Researcher: The target is a YcxB family protein from the Bacillus subtilis group: MQIVYRKNERLKRKRTYTINPQGIQIKFKNSDTLFQWYKVTAVTEYKRLILMKTSSSQMILIPKRFFTFENELHSFRELVTTYGQAKKLKLQS

The starting antibody Fv, numbered sequentially along its heavy (HC) and light (LC) chains, is: VH: QVQLQESGGGLVQPRGSLKLSCAASGFTFSDDIMNWVRQAPGKGLEWVARILTENKDYATYYADSVRDRFTISRDDSQSMLYLQMNNLKTEDTGIYYCVRLGPKTFLDYWGQGTTLTVSS VL: DIQLTQSPSSLAVSAGEKVTMNCKSSQNLTLFGGSIKAVAWYRQKPGQSPKLLIYWGSTRASGVPDRFTGSGSGTDFTLTISSVQAEDLAVYYCKQMLLPPTFGGGTKLEIK

Computed backbone of the complex, before any changes:
Amino acid sequence: MQIVYRKNERLKRKRTYTINPQGIQIKFKNSDTLFQWYKVTAVTEYKRLILMKTSSSQMILIPKRFFTFENELHSFRELVTTYGQAKKLKLQS
Amino acid sequence: QVQLQESGGGLVQPRGSLKLSCAASGFTFSDDIMNWVRQAPGKGLEWVARILTENKDYATYYADSVRDRFTISRDDSQSMLYLQMNNLKTEDTGIYYCVRLGPKTFLDYWGQGTTLTVSS
Amino acid sequence: DIQLTQSPSSLAVSAGEKVTMNCKSSQNLTLFGGSIKAVAWYRQKPGQSPKLLIYWGSTRASGVPDRFTGSGSGTDFTLTISSVQAEDLAVYYCKQMLLPPTFGGGTKLEIK
């Protein structure tokens, strides 16, 4: 299953991302899904987005513009490297 | 029962070397991130070093105060954590704690410590 | 590195009194809209290794009495002991949980 992220326009805001110690919570309309860190099997950092894969083959796309403070992206990288199960892919800046 | 038992402390002269050990039991050692934290006599706590798990290529991190002098390592088959300390200074004197960080529980657990004294 | 400054450095109170101690960070430790507060609190009784009291800003570790409360946001964090007991004689440390982890200088609590 693939989660498609839509860029929120002023009239089309739809997704809420919550990054917490347990994982990433994604709320979209009536859906509220927690993707726990220990189920994240791969993370790839591209220039403008981060791709995460889960053990059930779901894909999570996170635009880097969602990190509003400079240290938030660094803290996200640390959360993933410390608490995630990702093995073979690297976070590159 | 989680147990962390540090050993190998003692009296060492400045510029000397010493290797600390920490024997772990009661948990799956290879799953957990391991740390050394020290405390100078009558002083506060200072994080020293961290080593990640095999799936993170055993990546290591060091406090600036010990970088290039100390080496953290682990032997997952024997559930052992090590700290090789070279070019020791008097300011390295203190109690050294073995500290586990469980990635699933987010809780740390501390050993009882082993004492290093660096003195002429 | 993120520096933590604890205040006061020491205090003495009577059993049953409320105690508040502070930890100020050189950087914002409330992240991702407040869902992450990267602060932990430890108690170190005389002659013992440190013991975790509070992690992620306000979550009590297993077995920690509810008189211990962690709070705060941004750069300012607080440990509160609502009714101090004799066994609370200790030094209390805050720690920021990001890499490299750093500790505050401690607050020594004495019971009159």

Modeller: All structures and binding effects here are computed predictions, with no experimental test behind them.

Researcher: What does LC L31R do to the starting design?

Modeller: Predicted affinity decreases, so the starting design remains the incumbent, our best so far. This CDR-L1 leucine grazes target N71, E72 and S75. Arginine might seem a good partner for the acidic E72, but the variant has no reliable binding pose to support that pairing.

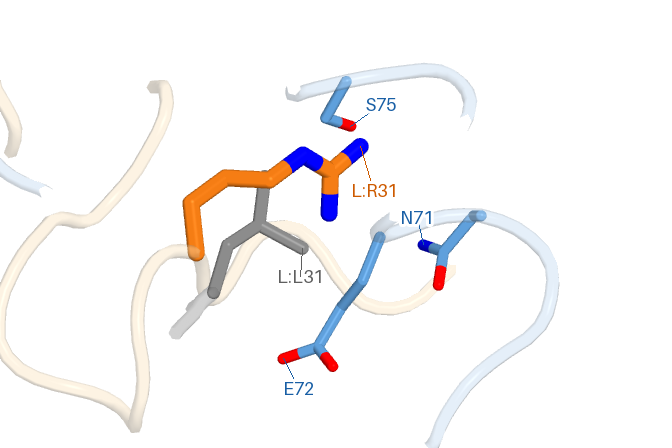
LC L31R is overlaid on the earlier pose, with the old side chain gray, the new one orange, and target N71, E72 and S75 blue. Each close-up shows one of several predicted models, with close polar atoms joined by dashes; a bond that most other predictions lack is treated as absent in the text.

Researcher: What about HC F106Q, in CDR-H3?

Modeller: Predicted affinity increases, and this variant becomes the incumbent. Phenylalanine rests against target P21 and Y83, whereas glutamine only brushes Y83. A polar side chain may suit this spot better, but the contacts alone do not explain the gain.

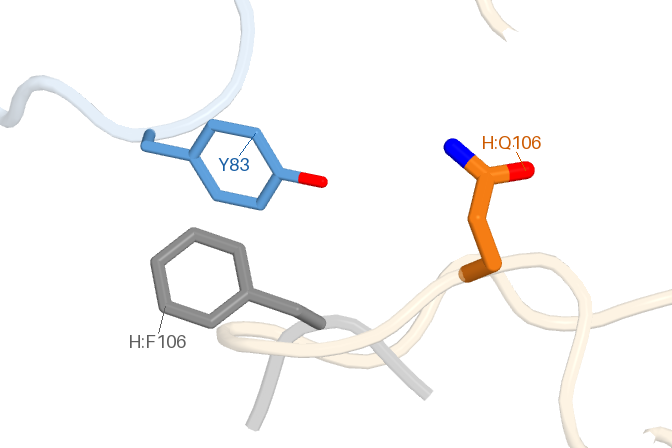
HC F106Q is shown near target Y83, with the old binder overlaid on the new pose.

Researcher: With that carried forward, how does LC F32M fare?

Modeller: Predicted affinity is much lower. The CDR-L1 phenylalanine nestles among target I19, F67, E72, S75 and F76, and its backbone hydrogen-bonds to E72. The variant cannot be placed reliably; flexible methionine probably substitutes poorly for a flat ring among these hydrophobic neighbors.

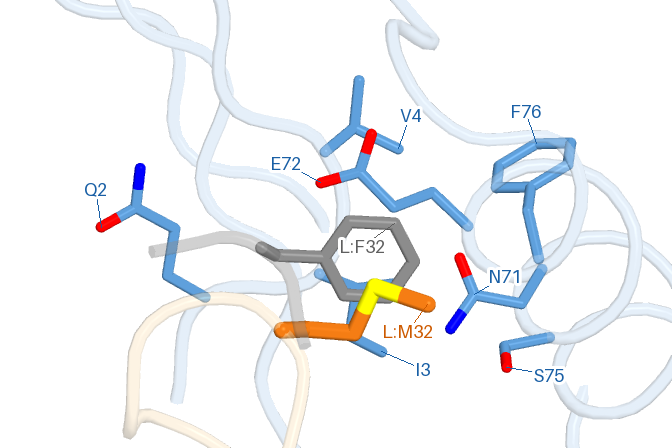
LC F32M is shown with target residues including E72, S75 and F76.

Researcher: And LC F32W?

Modeller: It is expected to hurt badly too. Tryptophan is aromatic, yet no dependable pose emerges. Together with methionine, this suggests that the site around target I19, F67 and F76 selects for phenylalanine's size and shape.

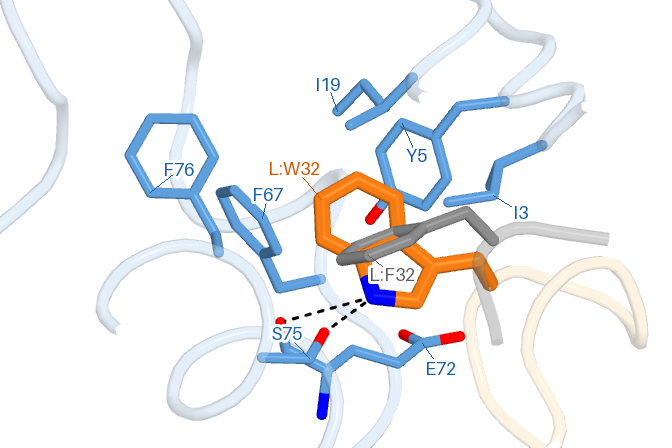
LC F32W is shown with target residues including I19, F67 and F76.

Researcher: What happens next door with LC L31W?

Modeller: Predicted affinity decreases sharply. Leucine's contact with target N71, E72 and S75 is light, but that need not mean there is room for a bulky ring. Crowding is only a guess, since the new pose is uncertain.

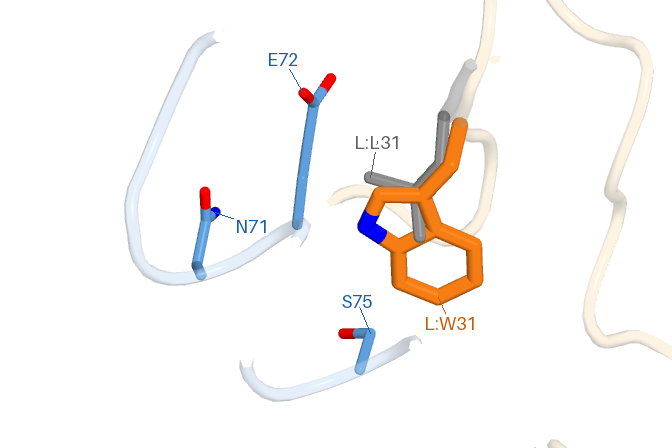
LC L31W appears beside target N71, E72 and S75.

Researcher: How about LC S35I, further along that loop?

Modeller: The replacement is computed to be strongly unfavorable. Serine hydrogen-bonds to the backbone of target I19 and lies against N20. The variant's contacts are unresolved, but isoleucine has no hydroxyl and adds branched bulk, either of which could matter.

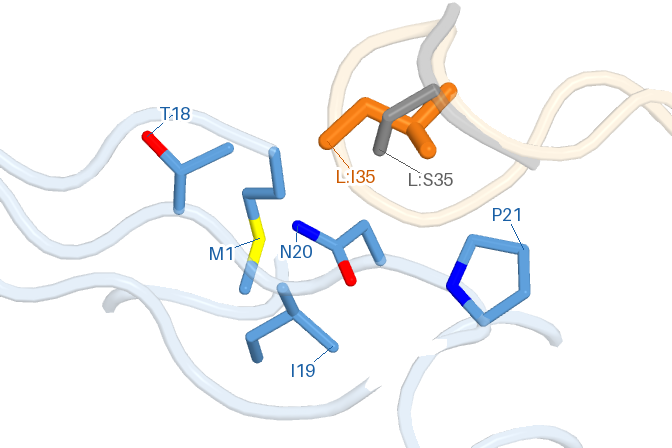
LC S35I is shown with target M1, T18, I19, N20 and P21.

Researcher: What comes of combining HC K56R with LC L31G/G33M?

Modeller: Predicted affinity is far lower. In the incumbent, HC K56 in CDR-H2 hydrogen-bonds to the backbone of target T81, T82 and G84, at a helix end where exposed carbonyls suit a positive group. LC L31 and G33 both skim target E72. With no trustworthy new pose, I cannot divide the blame among the replacements.

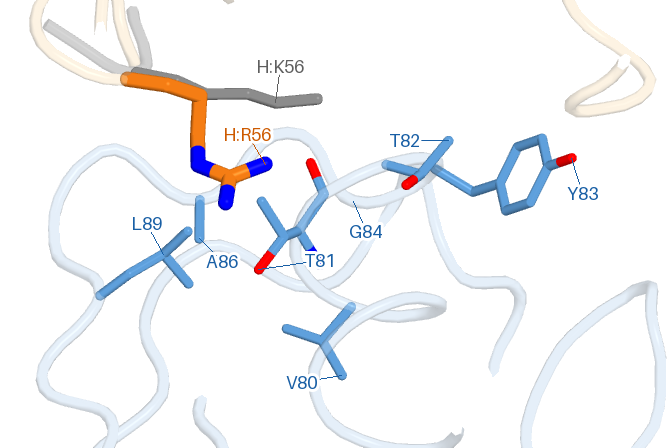
HC K56R is overlaid on the earlier pose near target T81, T82 and G84.

Researcher: And HC P103K/K104V with LC L31R?

Modeller: That combination is expected to hurt greatly, and its binding geometry is unclear. Beforehand, HC P103 in CDR-H3 just reaches target Y83, and HC K104 has no persistent partner. LC L31R is unfavorable alone in the starting design, and losing proline may also loosen CDR-H3, but their shares here are unknown.

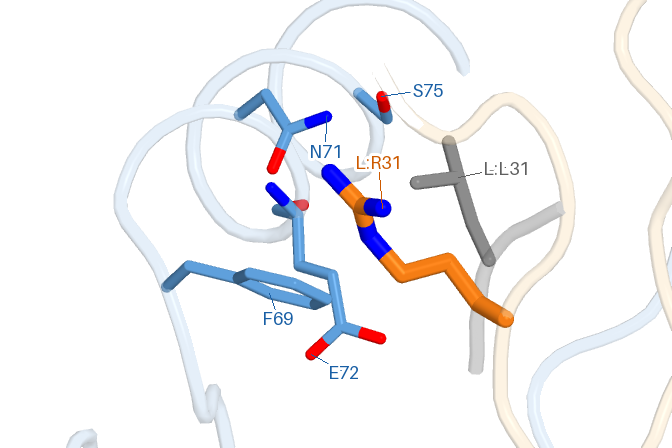
LC L31R is overlaid on the earlier pose near target F69, N71, E72 and S75.

Researcher: How does HC I33F/N55D with LC S35T compare?

Modeller: Predicted affinity decreases steeply. In the incumbent, HC I33 in CDR-H1 leans on target T82, HC N55 in CDR-H2 grazes target Q85, A86 and K87, and LC S35 bonds to the target I19 backbone. The variant has no settled pose. Added bulk or the new negative charge could be responsible.

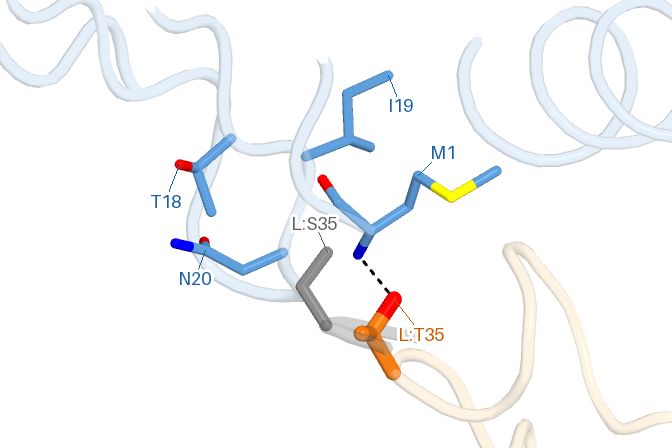
LC S35T appears with target M1, T18, I19 and N20.

Researcher: What does HC K104I do alone?

Modeller: It is computed to be very unfavorable. The lysine has no consistent target contact and the variant cannot be positioned with confidence, so contacts offer no explanation. Perhaps a branched hydrophobic residue disturbs the shape or solvation of CDR-H3.

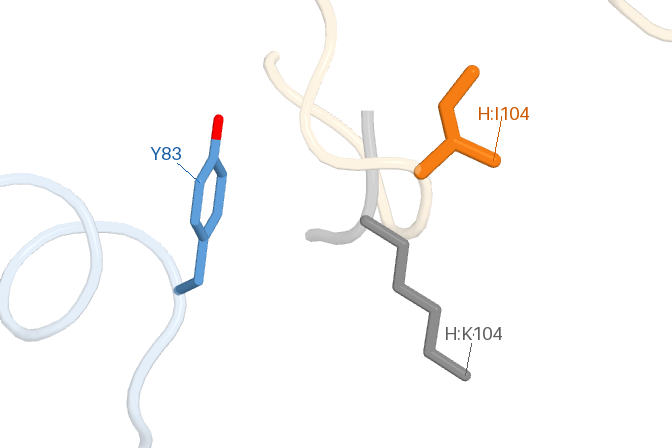
HC K104I is shown with target Y83.

Researcher: And LC L31G by itself?

Modeller: Predicted affinity is much lower, again without a reliable pose. Glycine removes the side chain beside target N71, E72 and S75 and may make the loop too flexible. Since arginine and tryptophan also lose, a medium-sized hydrophobic residue seems preferred, possibly to help position LC F32.

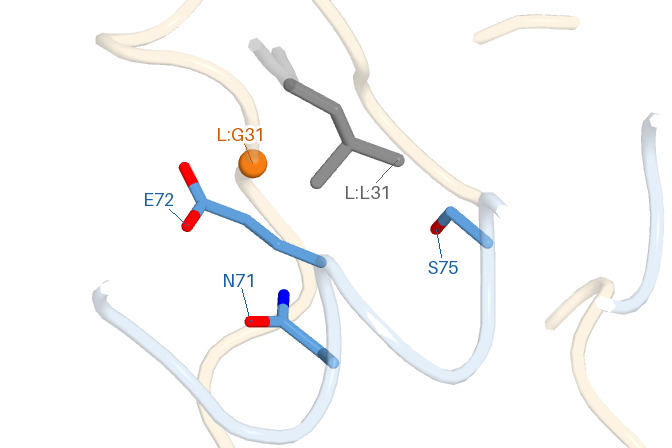
LC L31G appears beside target N71, E72 and S75.

Researcher: What about LC A38F, also in CDR-L1?

Modeller: Predicted affinity is far higher, and the replacement joins HC F106Q in the incumbent. Alanine makes no lasting target contact, while phenylalanine reaches target S75 and L79, a turn apart on one helix face. The ring likely fills unused space and buries hydrophobic surface on L79.

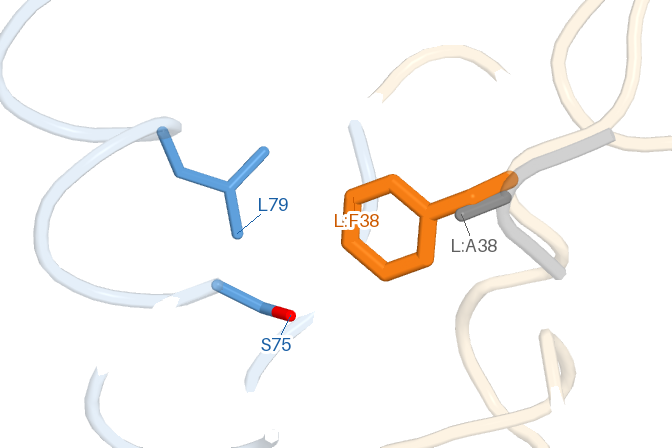
LC A38F is shown with target S75 and L79.

Researcher: On that background, what does HC L101V do?

Modeller: Predicted affinity is essentially unchanged, so the incumbent keeps leucine. This CDR-H3 residue sits against target T82, whereas the shorter valine only grazes Y83. HC P103 and Q106 gain packing against target Y83, and HC Q106 gains a hydrogen bond to the target P21 backbone. Meanwhile, HC T105 loses its backbone hydrogen bond to target Y83, and LC S35 and L99 lose packing against target N20 and E78, respectively. These changes plausibly cancel.

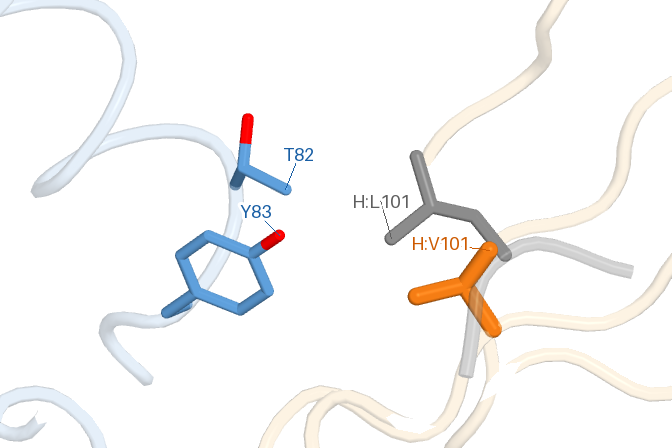
HC L101V appears with target T82 and Y83.

Researcher: How does HC G102S with LC G33A/P101L fare?

Modeller: The set is expected to help, and all three enter the incumbent. LC G33 only skims target E72, while alanine there packs against target M1. HC G102S gives up a faint contact with target Y83, and LC position 101, in CDR-L3, has no stable target contact before or after.

HC P103 and Q106 gain the same contacts as in the HC L101V variant, and HC T105 loses the same bond, so that rearrangement does not guarantee improvement. Replacing glycines may steady the loops, but no single replacement can take the credit.

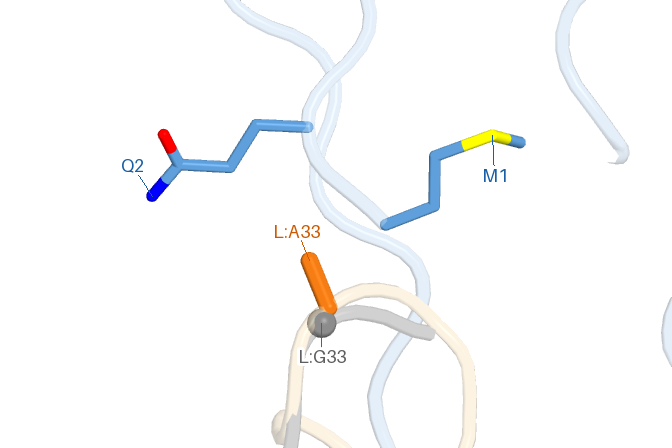
LC G33A is shown with target M1 and Q2.

Researcher: What happens with LC I36Y, in CDR-L1?

Modeller: Predicted affinity decreases greatly, and isoleucine stays. Tyrosine keeps the contacts with target I19, N20 and P21, reaches L79 and hydrogen-bonds to the N20 backbone. HC L101 also gains packing against target T82, and LC N28 a backbone hydrogen bond to target N71.

However, HC P103 and K104 lose their packing against target Y83 and Y38, respectively, and HC Q106 loses its bond to target P21. The larger ring may shift how CDR-H3 meets the target, at a cost that outweighs the local gains.

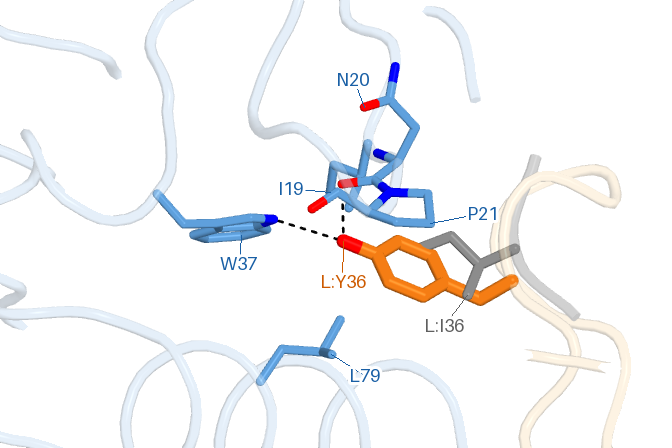
LC I36Y appears with target I19, N20, P21, W37 and L79.

Researcher: Which design is best overall?

Modeller: It carries HC G102S/F106Q and LC G33A/A38F/P101L, with a confidently modeled interface and much higher predicted affinity than the start. Its sequence is: VH: QVQLQESGGGLVQPRGSLKLSCAASGFTFSDDIMNWVRQAPGKGLEWVARILTENKDYATYYADSVRDRFTISRDDSQSMLYLQMNNLKTEDTGIYYCVRLSPKTQLDYWGQGTTLTVSS VL: DIQLTQSPSSLAVSAGEKVTMNCKSSQNLTLFAGSIKFVAWYRQKPGQSPKLLIYWGSTRASGVPDRFTGSGSGTDFTLTISSVQAEDLAVYYCKQMLLPLTFGGGTKLEIK

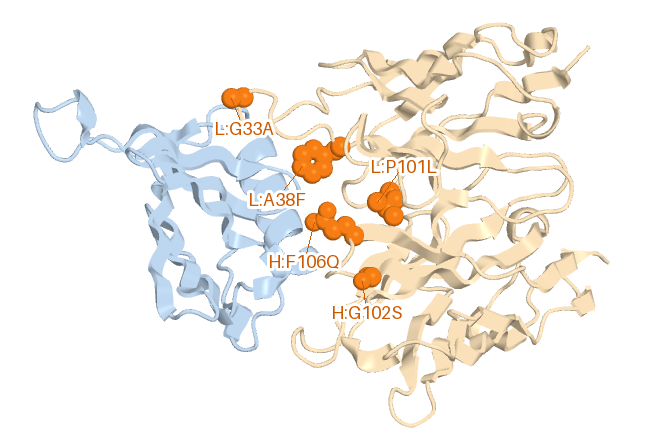
The whole final complex shows the target in pale blue, the binder in pale orange, and side chains that differ from the start as orange spheres.

Researcher: So what does this target want from a binder?

Modeller: The predictions favor closely fitted hydrophobic side chains on the light chain. LC F32 sits among target I19, F67, F76 and L79, with backbone hydrogen bonds to M1 and E72. LC F38 adds a ring against target S75 and L79, the clearest gain from a single replacement. LC I36 covers target I19 through P21, LC W56 meets target P21, L79 and Y83, and LC L98 and L99 lie against target E78.

On the heavy chain, the favored design offers polar groups to the target backbone: HC K56 to target T81, T82 and G84, HC N55 to target A86, and HC Q106 to target P21. HC I33 packs against target T82, and HC L101 and P103 against target Y83.

The predictions argue against methionine or tryptophan at LC 32, isoleucine at LC 35 and tyrosine at LC 36. They also favor keeping LC L31 and HC K104, whose sparse early contacts make them look more replaceable than they appear to be once changed.